The target is SecB, a protein-export chaperone from Enterobacteriaceae.

Target sequence: MKFSLSSMWVDSFSLTPTTKPNETGEEFTMNVESAVDFNSVNKSEFRFSISIKLHKNERFIFNACQMAIVKFDKEMSEEEAQKTVSTADAAQYLYPYLRAFVISTLRLAGYNNVNLPVVIFQ

Starting minibinder: QDPLAERIPFSASAELLPPDPGDPFNERRVILRLNFTGEGDPAHVGRTPAQRERFEAARARADELLAAR

Backbone model:
């Protein structure tokens, strides 16, 4: 079964610097959410999304949402879609793009020492 | 509360959410969530066998929610 990426974009993002100068904030919280949404009219089309909230305590809060429209080569029954497309697999497909966006954007904003794991959905 | 669970920096879950109003992709919104808490570099979060088991359970739940509609 082959599928193609019809479009891919960052739907939203924000970066909020935090301003507590006397704390040595090395703690972080990272929330990652992935979703698969189906088009009720066109069964060969799906929307994948992956979102991150990265809170580096006393440094910043970063949010971003990466989306993609994915199409299969042929129409799929709902049963075939369930076998082929899972929320975890969709997330693994998009996560590298989201990771690159987050790291690059933070670097451009002056946060050069932030990295993310290469794989988190496997 | 499980004290060991409170010390583990990783959780995973899945849930079915209603579609957003006006969203053309409005069938079967299933979300898989991962939450990591730790110190230092987020790139260093690892997966222990217990964390992998929790992830696999959440993935199975997400697949179940997709099938239930």
């Amino acid at each position: 079964m082959k599928f193609s990426l019809s479009s891919m974009w960052v739907d939203s993002f924000s970066l909020t610097p935090t301003t507590k100068p006397n704390e040595t904030g090395e703690e972080f919280t990272m929330n990652v959410e992935s979703a698969v949404d189906f088009n009720s009219v066109n069964k060969s089309e799906f929307r994948f999304s992956i979102s991150i909230k990265l809170h580096k305590n006393e440094r910043f809060i970063f949010n971003a949402c990466q989306m993609a429209i994915v199409k299969f080569d042929k129409e799929m029954s709902e049963e075939e879609a369930q076998k082929t497309v899972s929320t975890a697999d969709a997330a693994q497909y998009l996560y590298p793009y989201l990771r690159a966006f987050v790291i690059s954007t933070l670097r451009l904003a002056g946060y050069n020492n932030v990295n993310l794991p290469v794989v988190i959905f496997q | 509360q499980d004290p060991l669970a409170e010390r583990i920096p990783f959780s995973a879950s899945a849930e079915l959410l209603p579609p957003d109003p006006g969203d053309p992709f409005n069938e079967r919104r299933v979300i898989l969530r991962l939450n990591f808490t730790g110190e230092g570099d987020p790139a260093h979060v690892g997966r222990t066998p217990a964390q992998r088991e929790r992830f696999e359970a959440a993935r199975a739940r997400a697949d179940e929610l997709l099938a239930a509609r």

All structures and outcomes here come from computation, and none is measured by experiment.

## Step 1: F36M

The binder's F36, in its second strand, pairs backbone to backbone with target M30 and rests against M30 and I120. If I introduce F36M, does binding go down?

Prediction: No, it holds about steady.

Methionine keeps the backbone hydrogen bond and both packing partners, which suggests that a flexible hydrophobic side chain can stand in for the ring. The starting design remains the best so far.

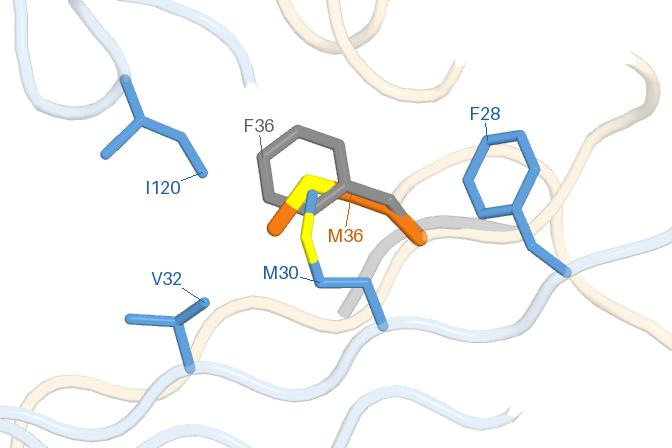
F36M beside target F28, M30, V32 and I120, with the old side chain in gray, the new one in orange and target residues in blue. Dashes in these pictures mark polar contacts in a single prediction; some don't hold up in repeat predictions, and the text doesn't count them.

## Step 2: F25A

F25, in a binder loop, nestles among target D37, F38, N39, E45, F46, R47 and I69. Were the binder to carry F25A, how would it fare?

Prediction: Likely worse than the best design so far.

The alanine variant cannot be placed reliably on the target, so its contacts are uncertain. A methyl group is probably too small to fill the space the ring occupies. F25 stays.

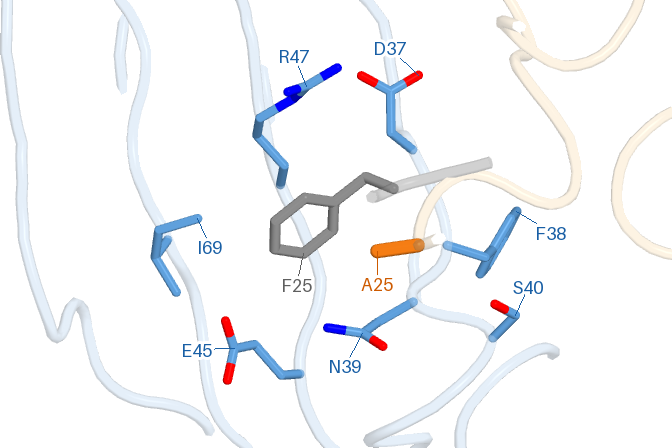
F25A with target D37, F38, N39, E45, R47 and I69.

## Step 3: R28P

The binder's R28 lies against target F38, in the loop just before the second strand. Is R28P bad news for binding?

Prediction: No, it's very good news, with a large improvement.

Proline only grazes target F38, but binder R69 now settles against that ring. The contacts hardly explain so large a gain. One possibility is that proline's restricted backbone holds the loop in a shape suited to binding. R28P is carried forward.

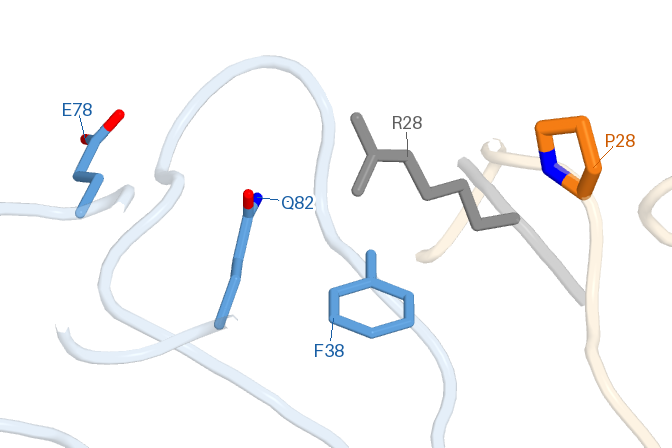
R28P with target F38, E78 and Q82.

## Step 4: L34F and D63S

On the binder's strand, L34 shares a backbone hydrogen bond with target V32 and contacts I120 and F121. Binder D63, in the second helix, just brushes target S86. What's the verdict on L34F with D63S?

Prediction: Unfavourable, with much weaker binding.

F34 keeps the backbone bond and target F121, but packs against V32 in place of I120. S63 makes no lasting contact, and binder R69 leaves target F38. The rigid ring may fit poorly where leucine sits, though either edit could be responsible. Neither is kept.

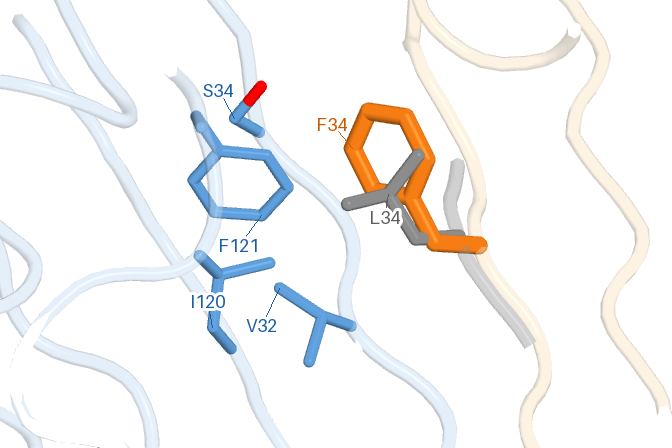
L34F with target V32, S34, I120 and F121.

## Step 5: I31T and R47S

The binder's strand residue I31 leans on target E33, while its loop residue R47 has no stable partner on the target. If I introduce I31T and R47S, does binding go down?

Prediction: Yes, it drops sharply.

T31 touches target E33 and A35, and S47 remains unengaged. Elsewhere, binder R33 and E39 stop packing against target E33 and E27 respectively, and binder N35 loses its hydrogen bond to target N31. Together the edits seem to loosen the strand's fit, and both are dropped.

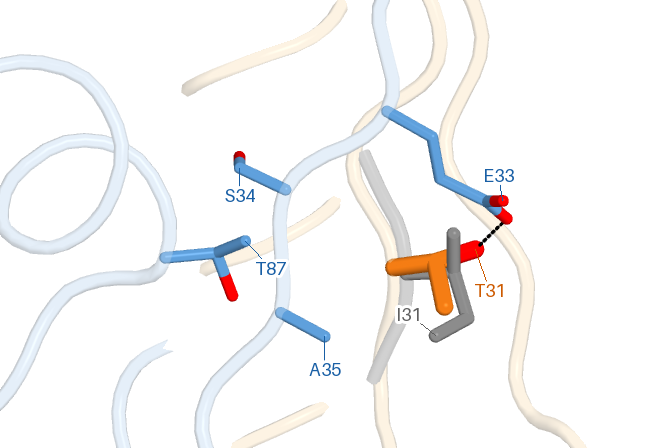
I31T with target E33, S34, A35 and T87.

## Step 6: D23L and R69K

Binder loop residue D23 forms a salt bridge with target R47, and the binder's terminal R69 rests on target F38. How would a binder carrying D23L and R69K fare?

Prediction: Likely far worse than the best design so far.

K69 still reaches target F38. L23 touches target R47 but has no charge to pair with it. The missing salt bridge is a plausible cause, although this step cannot separate the edits. Both are left behind.

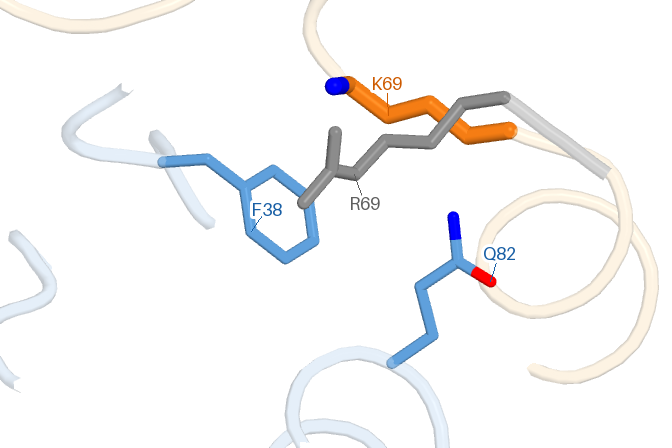
R69K with target F38 and Q82.

## Step 7: E27I and A43M

In the binder's loops, E27 contacts target F38 and S40, and A43 contacts target N115 and L116. Are E27I and A43M bad news for binding?

Prediction: Yes, very bad news.

Both new residues gain contacts. I27 adds a backbone hydrogen bond to target F38 and reaches E78, while M43 adds one to target N115 and reaches P117. Binder F10 and P24 also find partners, but binder L66 and R69 both come off target F38. That loss may outweigh the gains, though the contacts give no clear answer. Neither edit stays.

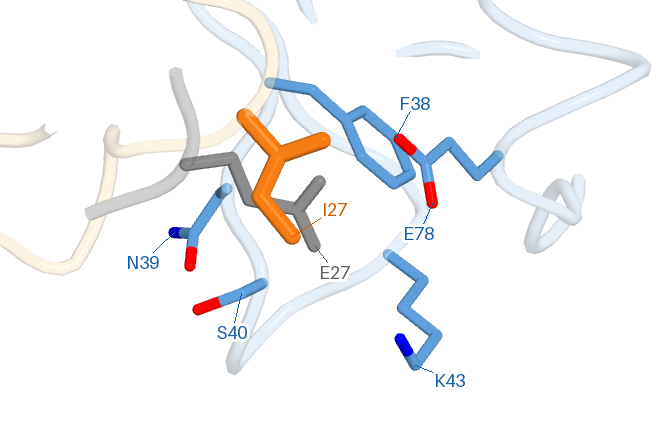
Binder edit E27I with target F38, N39, S40, K43 and E78.

## Step 8: R33H and R47M

The binder's strand residue R33 lies along target E33 and forms a salt bridge with it. Binder R47 has no steady contact. What's the verdict on R33H with R47M?

Prediction: Unfavourable, with weaker binding.

H33 still touches target E33, but a hydrogen bond replaces the salt bridge. M47 only skims target I120. Histidine is mostly uncharged at neutral pH, so it may be a poorer partner for glutamate, though its effect is not isolated. Both arginines remain.

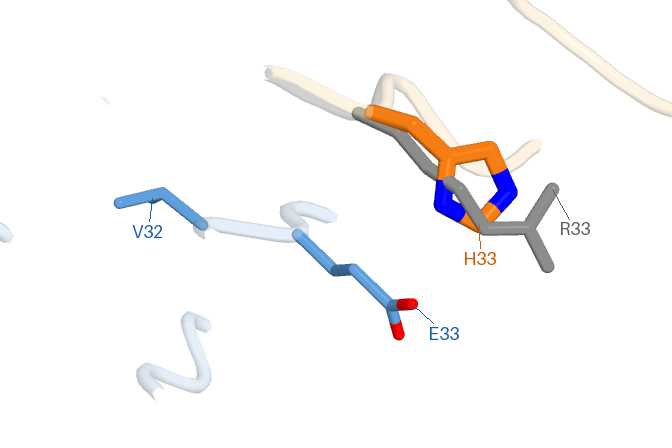
R33H with target V32 and E33.

## Step 9: E39P and Q51Y

Binder loop residue E39 sits against target E27, putting two negative charges close together. Q51, in the binder's second helix, has no regular contact with the target. If I introduce E39P and Q51Y, does binding go down?

Prediction: No, it goes up.

P39 lightly touches target E26, E27 and F28, while Y51 packs against target I120 and hydrogen-bonds to its backbone. Binder T37 gains hydrogen bonds to target T24 and F28, as binder G40 loses those to target E26 and K56. Relief of charge repulsion and the tyrosine's reach could both help. Both edits are carried forward.

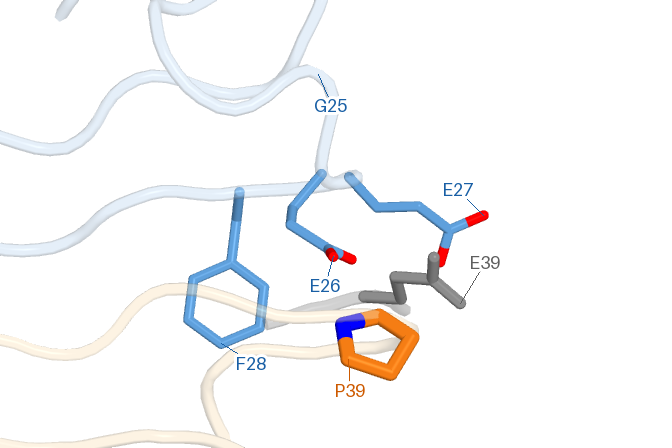
E39P with target G25, E26, E27 and F28.

## Step 10: L66N

L66, late in the binder's second helix, touches target F38 and Q82. Were the binder to carry L66N, how would it compare?

Prediction: Likely on par with the best design so far.

Asparagine stays against target Q82 and gives up F38, so this particular contact with the ring appears dispensable. With no gain, the edit is not adopted at this step.

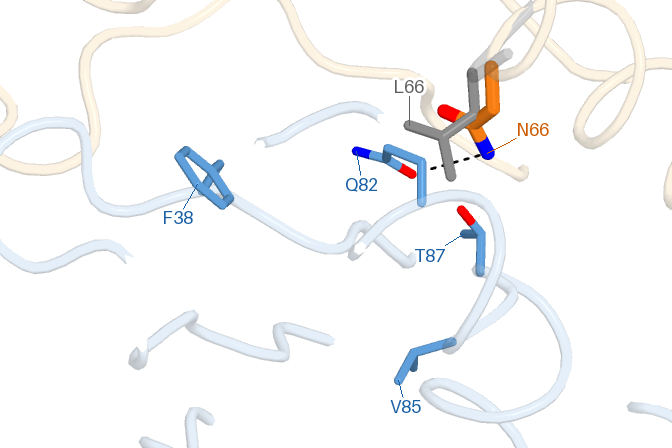
L66N with target F38, Q82, V85 and T87.

## Step 11: P42G and V45L

In the loop after the binder's second strand, P42 rests on target F28 and M30, and V45 on target F28 and P117. Do P42G and V45L spell bad news?

Prediction: Yes, binding is much weaker.

G42 barely reaches target P117, and L45 has no settled contact. Binder A43 also loses target N115, and binder F55 loses target Q122. Glycine's flexibility, leucine's extra bulk or both may unseat the loop from this hydrophobic patch. The pair is rejected.

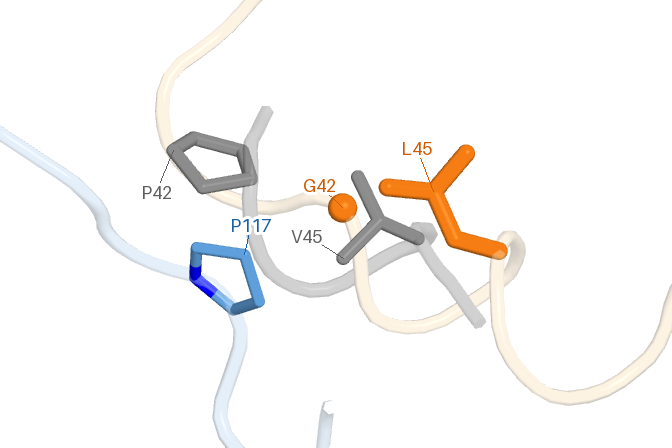
P42G and V45L near target P117, with the old binder laid onto the new pose.

## Step 12: I8L and Y51Q

Binder loop residue I8 touches target F28, and binder Y51 both packs against and hydrogen-bonds to target I120. What's the verdict on I8L with Y51Q?

Prediction: Unfavourable, as binding weakens.

Neither replacement holds on to the target. This fits a useful role for the tyrosine, but the change in branching at binder position 8 could matter too. I8 and Y51 stay.

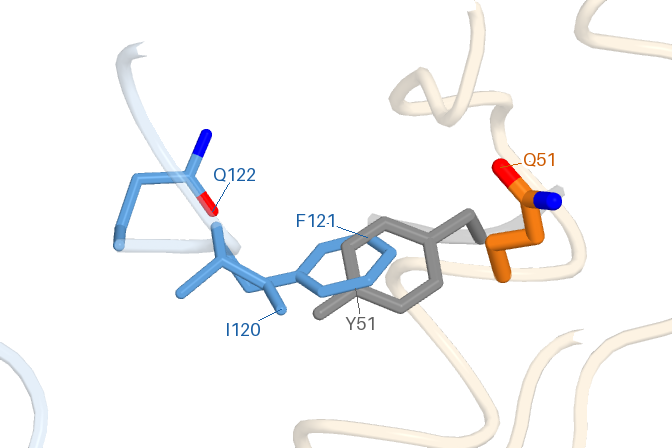
Y51Q with target I120, F121 and Q122.

## Step 13: D20R and L66N

The binder's loop residue D20 has no consistent target contact, and its L66 touches target F38 and Q82. If I introduce D20R and L66N, does binding go down?

Prediction: No, it improves.

R20 forms a salt bridge with target D37, despite lying near the positive target R47. N66 hydrogen-bonds to the backbone of target Q82, and binder I31 picks up target A35. Since L66N alone is neutral in the same design, the gain probably depends on D20R, alone or in concert with N66. Both are carried forward.

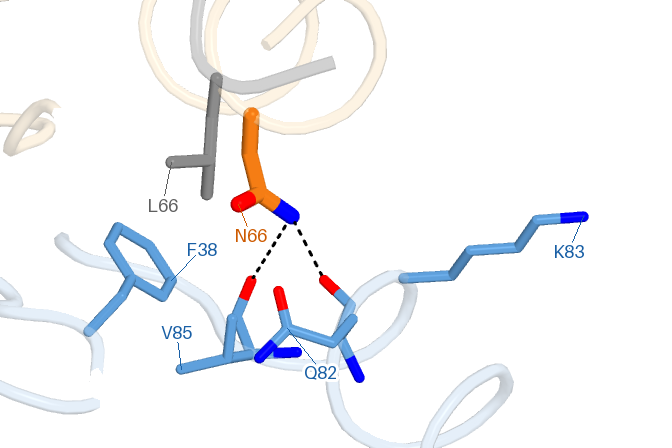
L66N with target F38, Q82, K83 and V85.

## Step 14: I31V and F55A

Binder I31 now contacts target E33 and A35, while F55, on the binder's second helix, lies against target F121 and Q122. How would the binder fare with I31V and F55A?

Prediction: Likely worse than the best design so far.

V31 retains only target E33, and A55 falls out of contact. Binder F25 and Y51 lose their packing with target E45 and I120 respectively, although binder D41 gains target N115. Both edits remove hydrophobic surface, which probably loosens the fit. Neither is kept.

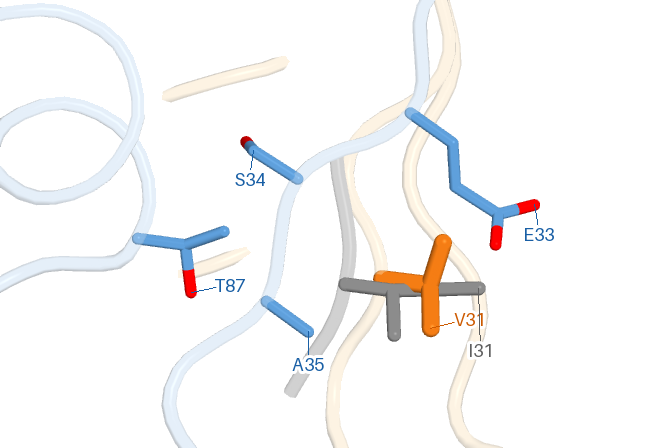
I31V with target E33, S34, A35 and T87.

## Step 15: N26I and F36M

Binder loop residue N26 makes a backbone hydrogen bond with target F38 and also hydrogen-bonds to S40. Binder F36 pairs with and rests on target M30. Is it bad news to combine N26I and F36M?

Prediction: Yes, binding suffers badly.

M36 preserves its contacts, but I26 loses both hydrogen bonds. Among other shifts, binder E27 slips off target S40. With F36M neutral in the starting design, N26I is the likelier cause, perhaps because isoleucine cannot supply asparagine's polar bonds or adopt its loop geometry. Both edits are dropped.

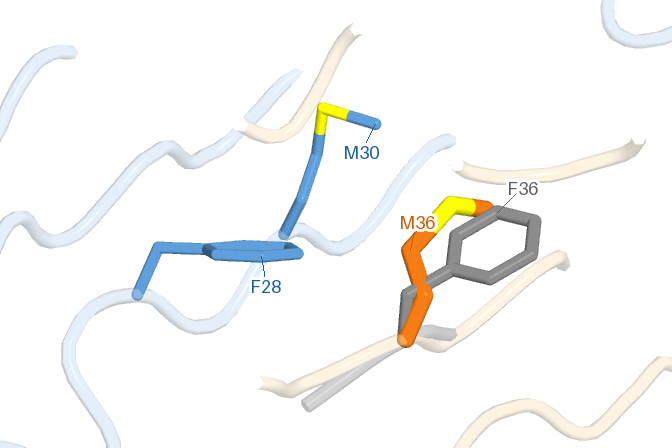
F36M with target F28 and M30.

## Step 16: P28W and A62S

Binder P28 grazes target F38, and A62, in the binder's second helix, has no steady target contact. What's the verdict on P28W with A62S?

Prediction: Strongly unfavourable, with far weaker binding.

Despite its size, W28 finds no stable partner, and S62 only brushes target T87. These contacts explain little. The result fits the idea that proline shapes the loop, though serine might also destabilize the helix. P28 and A62 remain.

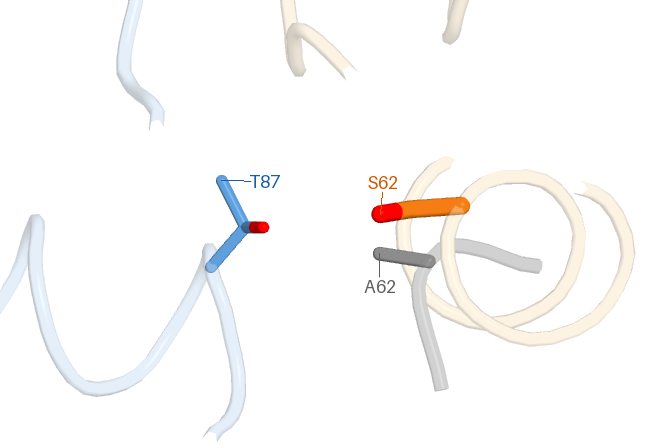
A62S with target T87.

## Step 17: R69V

At the binder's C-terminus, R69 lies against target F38 and hydrogen-bonds to Q82. If I introduce R69V, does binding go down?

Prediction: Yes, it drops.

Valine touches target Q82 but loses the hydrogen bond and the contact with F38. It is probably too short and nonpolar to do both jobs, and new contacts from binder P24 and E27 apparently do not compensate. R69 stays.

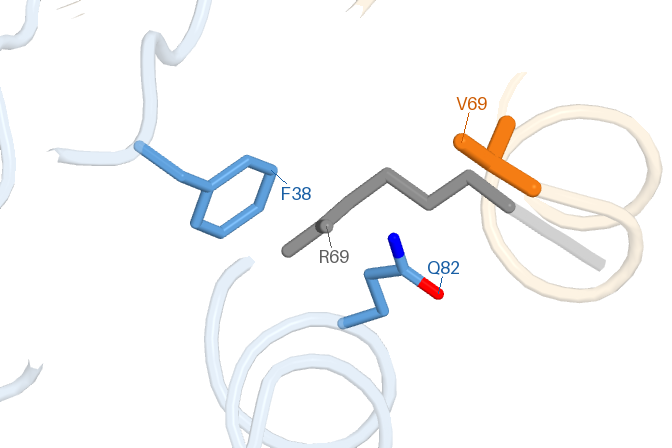
R69V with target F38 and Q82.

## What SecB wants from a binder

The best design overall carries D20R, R28P, E39P, Q51Y and L66N. It is predicted to bind far better than the start, with a confidently modelled interface.

Final sequence: QDPLAERIPFSASAELLPPRPGDPFNEPRVILRLNFTGPGDPAHVGRTPAYRERFEAARARADELNAAR

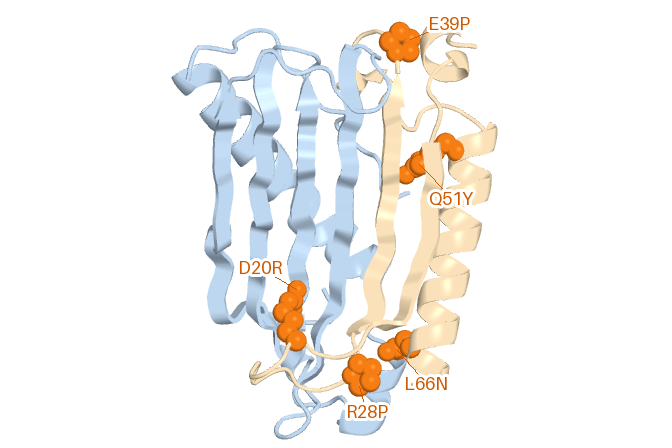
The final complex, with the target in pale blue, the binder in pale orange and side chains that differ from the start as orange spheres.

The predictions favor a binder strand, from V30 to G38, that pairs its backbone with the target's strand, supported by well-fitted hydrophobic side chains. Binder position 25 wants a large group such as phenylalanine, while position 36 accepts phenylalanine or methionine. Paired edits suggest, less directly, keeping binder I31 and L34 on the strand, P42 and V45 against target F28, and the aromatic Y51 and F55 against target I120 to Q122.

The favored designs also match charges: binder R20 with target D37, binder D23 with target R47, and binder R33 with target E33, with an uncharged binder position 39 beside target E27. They keep the binder's polar N26, a proline at 28 and a long, hydrogen-bonding arginine at 69. Position 66 tolerates leucine or asparagine.

The predictions argue against trimming aromatic anchors to alanine, trading polar loop residues for hydrophobic ones, or adding bulk where a side chain already fits.